The starting design is a nanobody against a nucleotidyltransferase domain-containing protein from Chitinophagaceae.

Target sequence: MDNRVAQIAKEYKTNLQQIYGNELAELVLFGSHARGDYHEESDIDFAIVLHSPDTRASAELIKTSPLSSRLSIKYGVAISSLPVALHKKQTSMLGVYREIRKDGITI

Starting nanobody: QVQLVESGGGLVRTGGSLRLSCAASGSTLRQYTTKWYRQAPGLQREWIATIYVSGSINYASSVEGRFTGSRENEETVYLYLNNLEPEDTAVYYCEVYDFGTGESYWGQGTQVTVSS

All structures and outcomes here are computed, so every statement about binding is a prediction from a modeled interface. Numbering is sequential along each chain, not by an antibody scheme.

The nanobody sits over a helix end and its neighboring loop, at target residues Q18 to N22. In CDR2, Y52 lies across this stretch, while V53, S54, S56 and N58 form hydrogen bonds along it. In CDR1, T33 bonds to the backbone of target Q18. In CDR3, Y97 bonds to target N15 and R70, and F99 rests against Q18, I19 and L67.

## Y52G

The binder's Y52 covers target Q18, I19, Y20 and G21. Is there any predicted binding penalty from Y52G?

Yes, a penalty, and the parent sequence stays. The variant finds no reliable placement on the target, probably because glycine leaves nothing to cover the helix end.

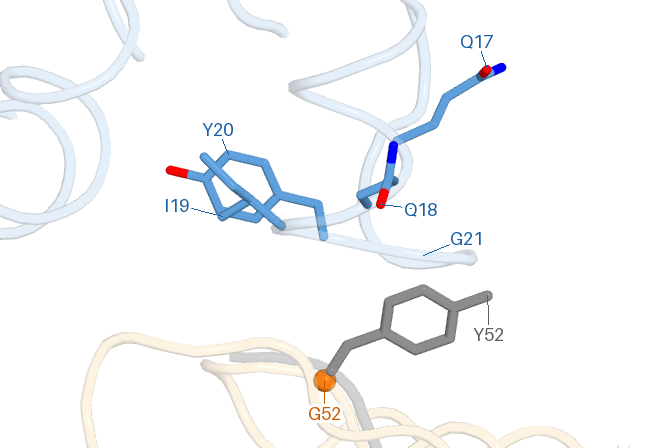
Y52G overlaid on the parent's pose near target Q18 to G21, with the old side chain gray, the new residue orange and target residues blue. These views use one predicted model apiece and draw its polar contacts as dashes; only those that persist from model to model count as bonds in the text.

## Q31L + I57T

The binder's Q31 only grazes target I62, and I57 makes no lasting contact. Would Q31L + I57T be a stronger or a weaker candidate for binding?

Much stronger, by prediction, and it becomes the parent sequence. L31 settles against target K63, while T57 also lacks a steady partner. Leucine may suit the hydrocarbon stretch of that lysine, though neither substitution is tested alone.

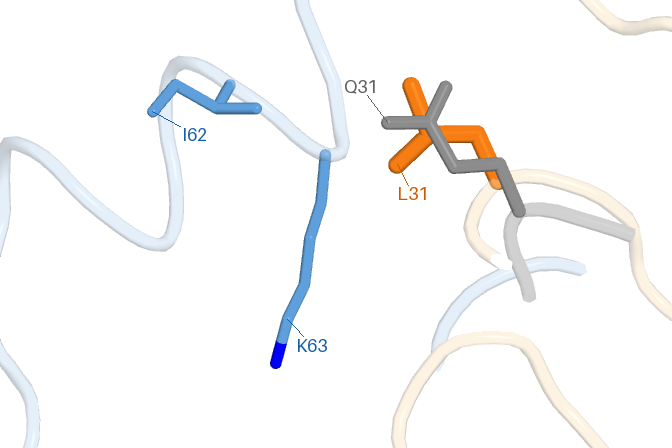
Q31L beside target I62 and K63.

## Y52S

The binder's Y52 still spans target Q18 to G21. Does Y52S compromise predicted binding relative to the parent sequence?

Yes, severely, and it is dropped. No dependable pose emerges. Serine offers a hydroxyl but no ring, which suggests that this site needs a broad surface.

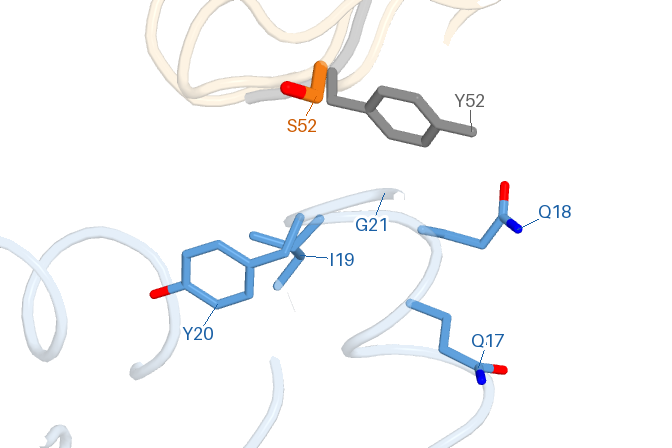
Y52S overlaid on the parent's pose near target Q18 to G21.

## Y52F + Y97L

The binder's Y52 lies over target Q18 to G21, and Y97 hydrogen-bonds to target R70. Does Y52F + Y97L carry a modeled binding penalty?

It does, so the parent sequence stands. F52 keeps the tyrosine's contacts, while L97 trades the R70 bond for packing against target Q18. Each substitution removes a hydroxyl, and this variant cannot show which is costly.

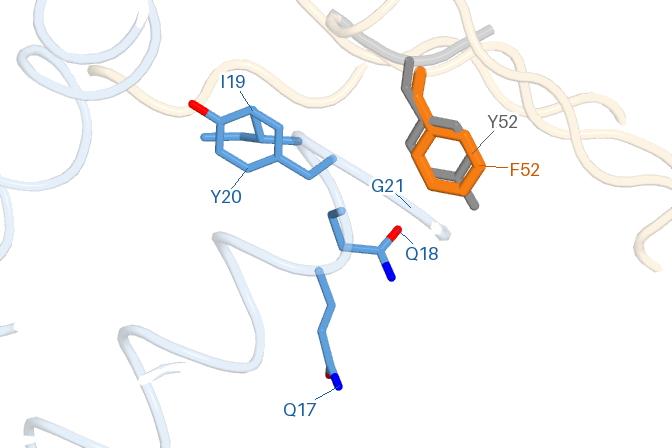
Y52F against target Q18 to G21.

## R30S + S54G + Y97L

The binder's R30 brushes target I62, S54 bonds to the backbone of target I19 and Y20, and Y97 bonds to R70. Would R30S + S54G + Y97L be expected to bind more strongly or more weakly?

More strongly, it seems, and all three substitutions carry forward. S30 has no steady contact, G54 only skims target I19 and K63, and L97 leans on Q18. The bonds from position 54 vanish, as does the one from binder S56 to target Y20, so the contacts do not readily explain the gain.

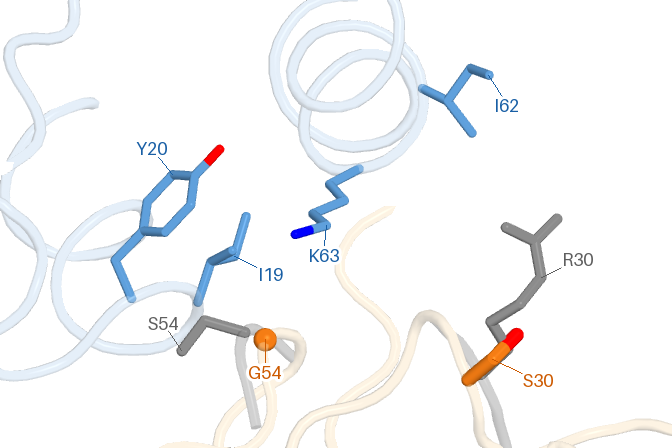
S54G and R30S near target I19, Y20, I62 and K63.

## L31Q + T33L + V53I + L97F

The binder's L31 rests on target I62 and K63, T33 and L97 engage Q18, and V53 touches K63 and pairs backbones with I19. Does L31Q + T33L + V53I + L97F compromise predicted binding?

Yes, badly, and it is discarded. L33 touches target Q18 without threonine's hydrogen bond, and I53 loses the I19 pairing. Q31 and F97 make only glancing contact, although binder F99 now reaches target N15. The lost backbone bonds are a plausible cause, among several.

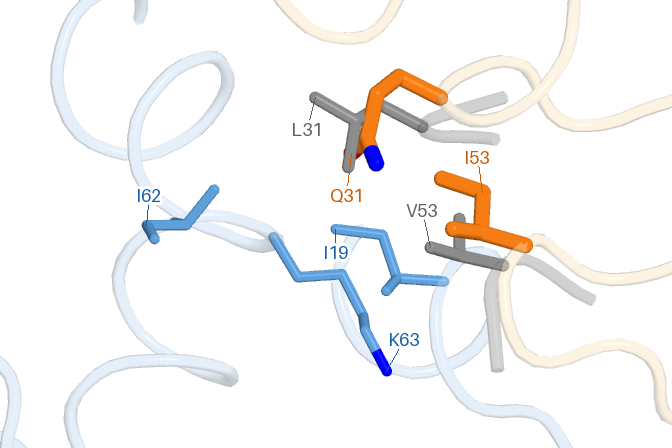
V53I and L31Q near target I19, I62 and K63.

## S56Y + L97F + F99L + G100N

The binder's S56 grazes target Y20, L97 meets Q18, F99 nestles against Q18, I19 and L67, and G100 skims P66 and R70. Is any binding penalty predicted for S56Y + L97F + F99L + G100N?

Yes, a large one, leaving the parent sequence unchanged. The variant has no convincing pose. Leucine may underfill the space at 99, or the larger residues elsewhere may crowd the interface.

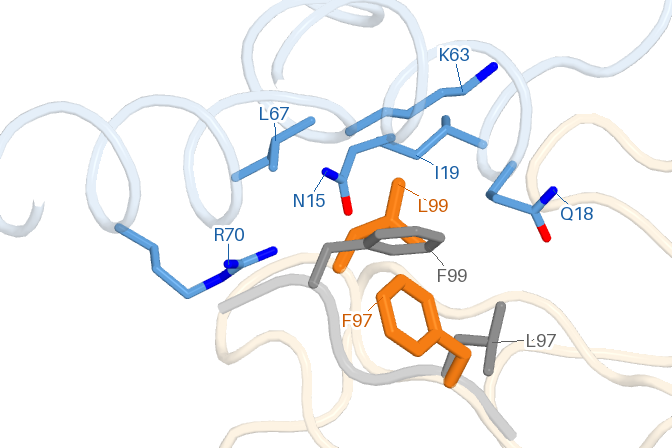
F99L and L97F overlaid on the parent's pose near target Q18, I19, L67 and R70.

## Y52K + L97H + F99W + G100V

The binder's Y52, L97 and F99 converge on target Q18, with G100 lightly touching P66 and R70. Would Y52K + L97H + F99W + G100V be a stronger or a weaker binding candidate?

Far weaker in the model, and it is set aside. Its placement is uncertain. Flexible, charged lysine is probably a poor substitute for a flat ring, but tryptophan cannot be judged amid so many changes.

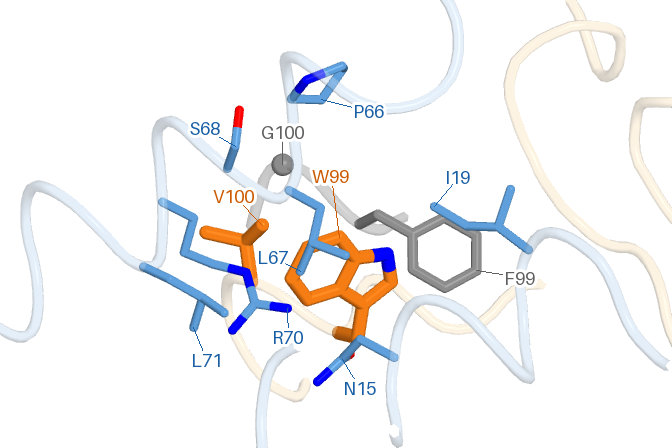
F99W and G100V overlaid on the parent's pose near target I19, P66, L67 and R70.

## Y52R + L97Y + T101S

The binder's Y52 covers target Q18 to G21, L97 contacts Q18, and T101 brushes R70. Does Y52R + L97Y + T101S compromise expected binding?

Yes, greatly, and the parent sequence remains. No trustworthy pose appears. Arginine is large, so if position 52 is responsible, size alone cannot replace the ring.

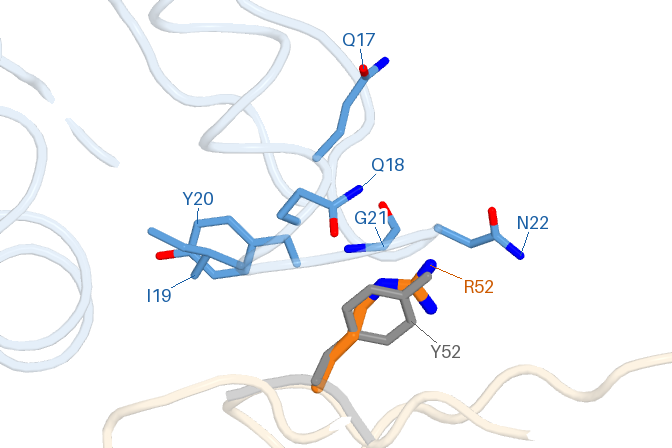
Y52R overlaid on the parent's pose near target Q18 to N22.

## G54S

The binder's G54 makes slight contact with target I19 and K63. Any predicted binding penalty from G54S?

None; it's a bonus, and this becomes the parent sequence. S54 restores the bonds to the backbone of target I19 and Y20, and binder S56 regains its bond to Y20. A small hydroxyl side chain appears well suited to the exposed backbone at a helix end. The earlier gain therefore likely came from R30S, Y97L or both, despite S54G.

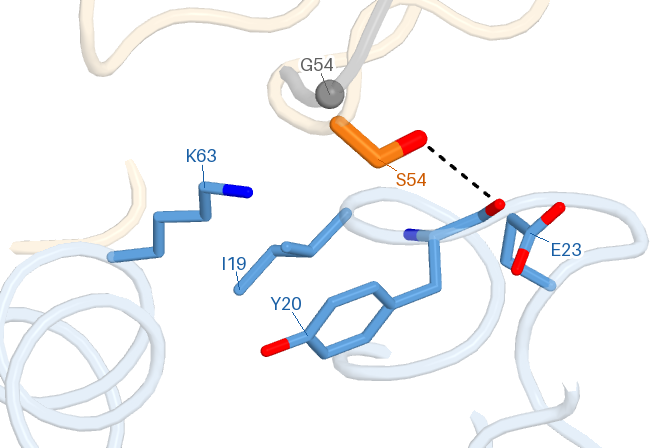
G54S beside target I19, Y20, E23 and K63.

## L31I + Y52A + F99P

The binder's L31 sits against target I62, Y52 covers Q18 to G21, and F99 meets Q18, I19 and L67. Would L31I + Y52A + F99P bind more strongly or more weakly in the model?

Much more weakly, so it is not kept. The variant cannot be placed with confidence. Both aromatic rings are gone, and proline also constrains the CDR3 backbone, so several causes are possible.

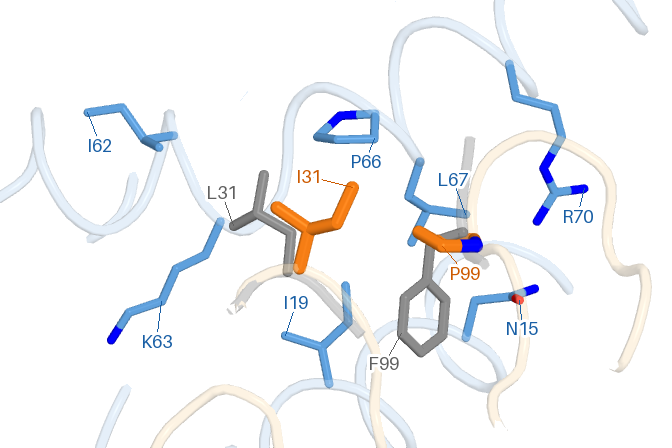
F99P and L31I overlaid on the parent's pose near target I19, I62, L67 and R70.

## L31V + V53I + S54Y

The binder's L31 touches target I62, V53 and S54 pair backbones with I19, and S54 also bonds to Y20. Does L31V + V53I + S54Y compromise predicted binding?

Yes, heavily, and it is dropped. Y54 forms new bonds to target E60 and K63, V31 meets I19, and binder S30 reaches P66. However, the backbone bonds from positions 53, 54 and 56 disappear, along with L97's contact with target Q18. The added bulk may push CDR2 out of position.

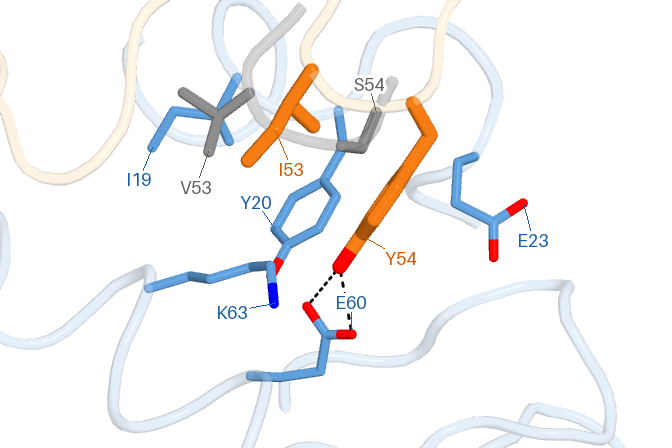
S54Y and V53I near target I19, Y20, E60 and K63.

## V53I + S54L + L97Y

The binder's V53 and S54 bond to target I19, S54 also bonds to Y20, and L97 rests on Q18. Is there a computed binding penalty from V53I + S54L + L97Y?

Yes, a steep one, so the parent sequence holds. I53 keeps its backbone bond this time, and binder T33 gains one to target I19. L54 touches target Y20 and E23, but positions 54 and 56 lose their bonds, and Y97 merely grazes R70. Hydrophobic contact seems a poor exchange for serine's bonds, though L54 is not tested alone.

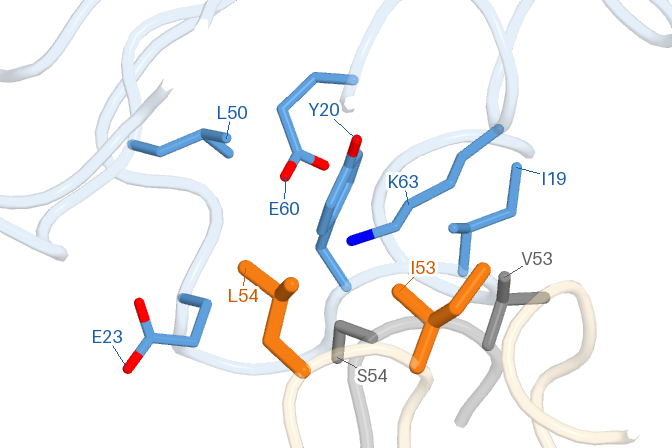
S54L and V53I near target I19, Y20, E23 and K63.

## Y32M + T34V + N58D + G100A

The binder's Y32, T34 and N58 have no steady contact in the parent sequence, and G100 skims target P66 and R70. Would Y32M + T34V + N58D + G100A be a stronger or a weaker binding candidate?

Stronger, the model suggests, and it becomes the parent sequence. M32 and V34 have no lasting partners, D58 brushes target N22, and A100 keeps glycine's light contacts. Binder S56 loses its bond to target Y20. These contacts do not account for the gain; better-supported loops are one possibility.

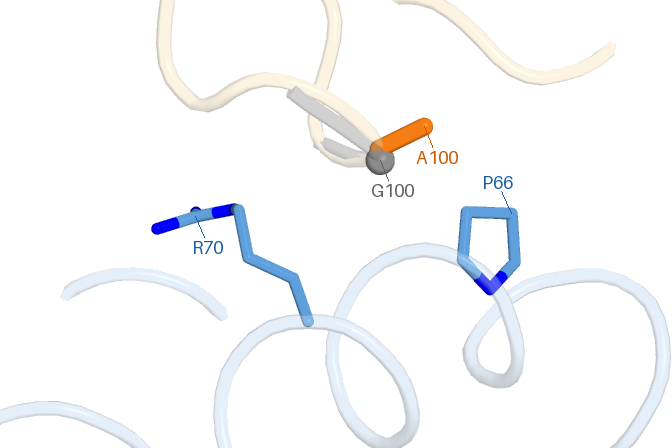
G100A near target P66 and R70.

## T33N + S56V + L97Y + F99T

The binder's T33, L97 and F99 all engage target Q18, F99 also meets I19 and L67, and S56 grazes Y20 and E23. Does T33N + S56V + L97Y + F99T compromise modeled binding?

Yes, sharply, and it is rejected. No reliable pose forms. Threonine probably cannot fill the phenylalanine's space, but the other substitutions may share the blame.

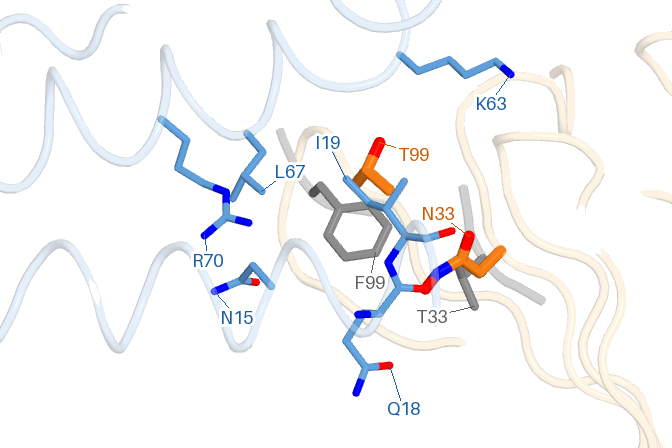
F99T and T33N overlaid on the parent's pose near target Q18, I19 and L67.

## F99N

The binder's F99 lies against target Q18, I19 and L67, and its backbone bonds to R70. Any predicted binding penalty from F99N?

Yes, a large one, and the parent sequence stays. N99 keeps the R70 bond and the I19 contact but loses Q18 and L67, while binder S56 regains its bond to target Y20. This single substitution points to the value of a large nonpolar ring bridging the two target helices.

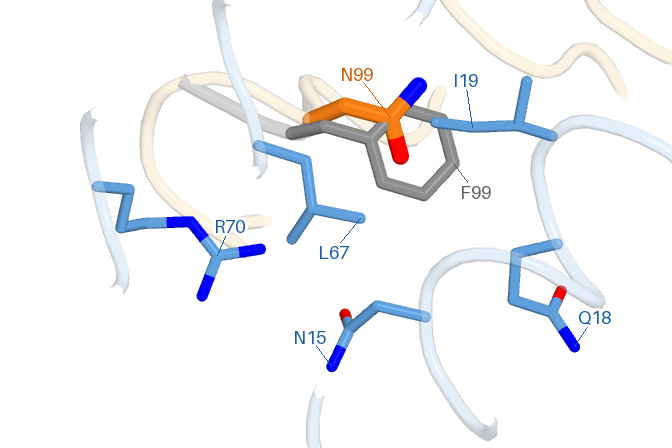
F99N near target Q18, I19, L67 and R70.

## What the target wants

The best design carries R30S + Q31L + Y32M + T34V + I57T + N58D + Y97L + G100A and is predicted to bind far better than the start, with a confidently modeled interface.

Final nanobody: QVQLVESGGGLVRTGGSLRLSCAASGSTLSLMTVKWYRQAPGLQREWIATIYVSGSTDYASSVEGRFTGSRENEETVYLYLNNLEPEDTAVYYCEVLDFATGESYWGQGTQVTVSS

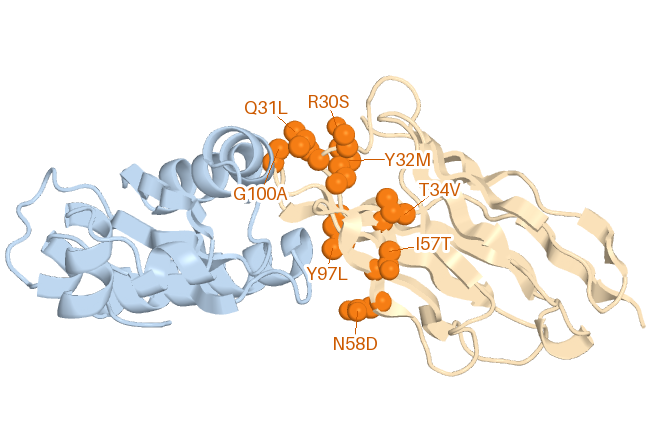
The whole final complex, with the target pale blue, the binder pale orange and side chains that differ from the start as orange spheres.

The predictions favor two aromatic anchors on the binder: tyrosine at 52, over target Q18 to G21, and phenylalanine at 99, against target I19 and L67. They also favor compact V53 and S54, which hydrogen-bond to the backbone at the helix end. Target Q18 is held by bonds from binder T33 and K35 and by packing from L97. Leucine at 31, near target I62 and K63, also appears helpful, although neither leucine is tested alone.

The predictions argue against small or charged residues at 52, a small polar residue at 99, and either glycine or a bulky side chain at 54. Variants with isoleucine at 53 also fare poorly, though always alongside other substitutions. New contacts that come at the expense of the CDR2 backbone bonds do not appear to pay, so changes at the edge of the interface look more promising.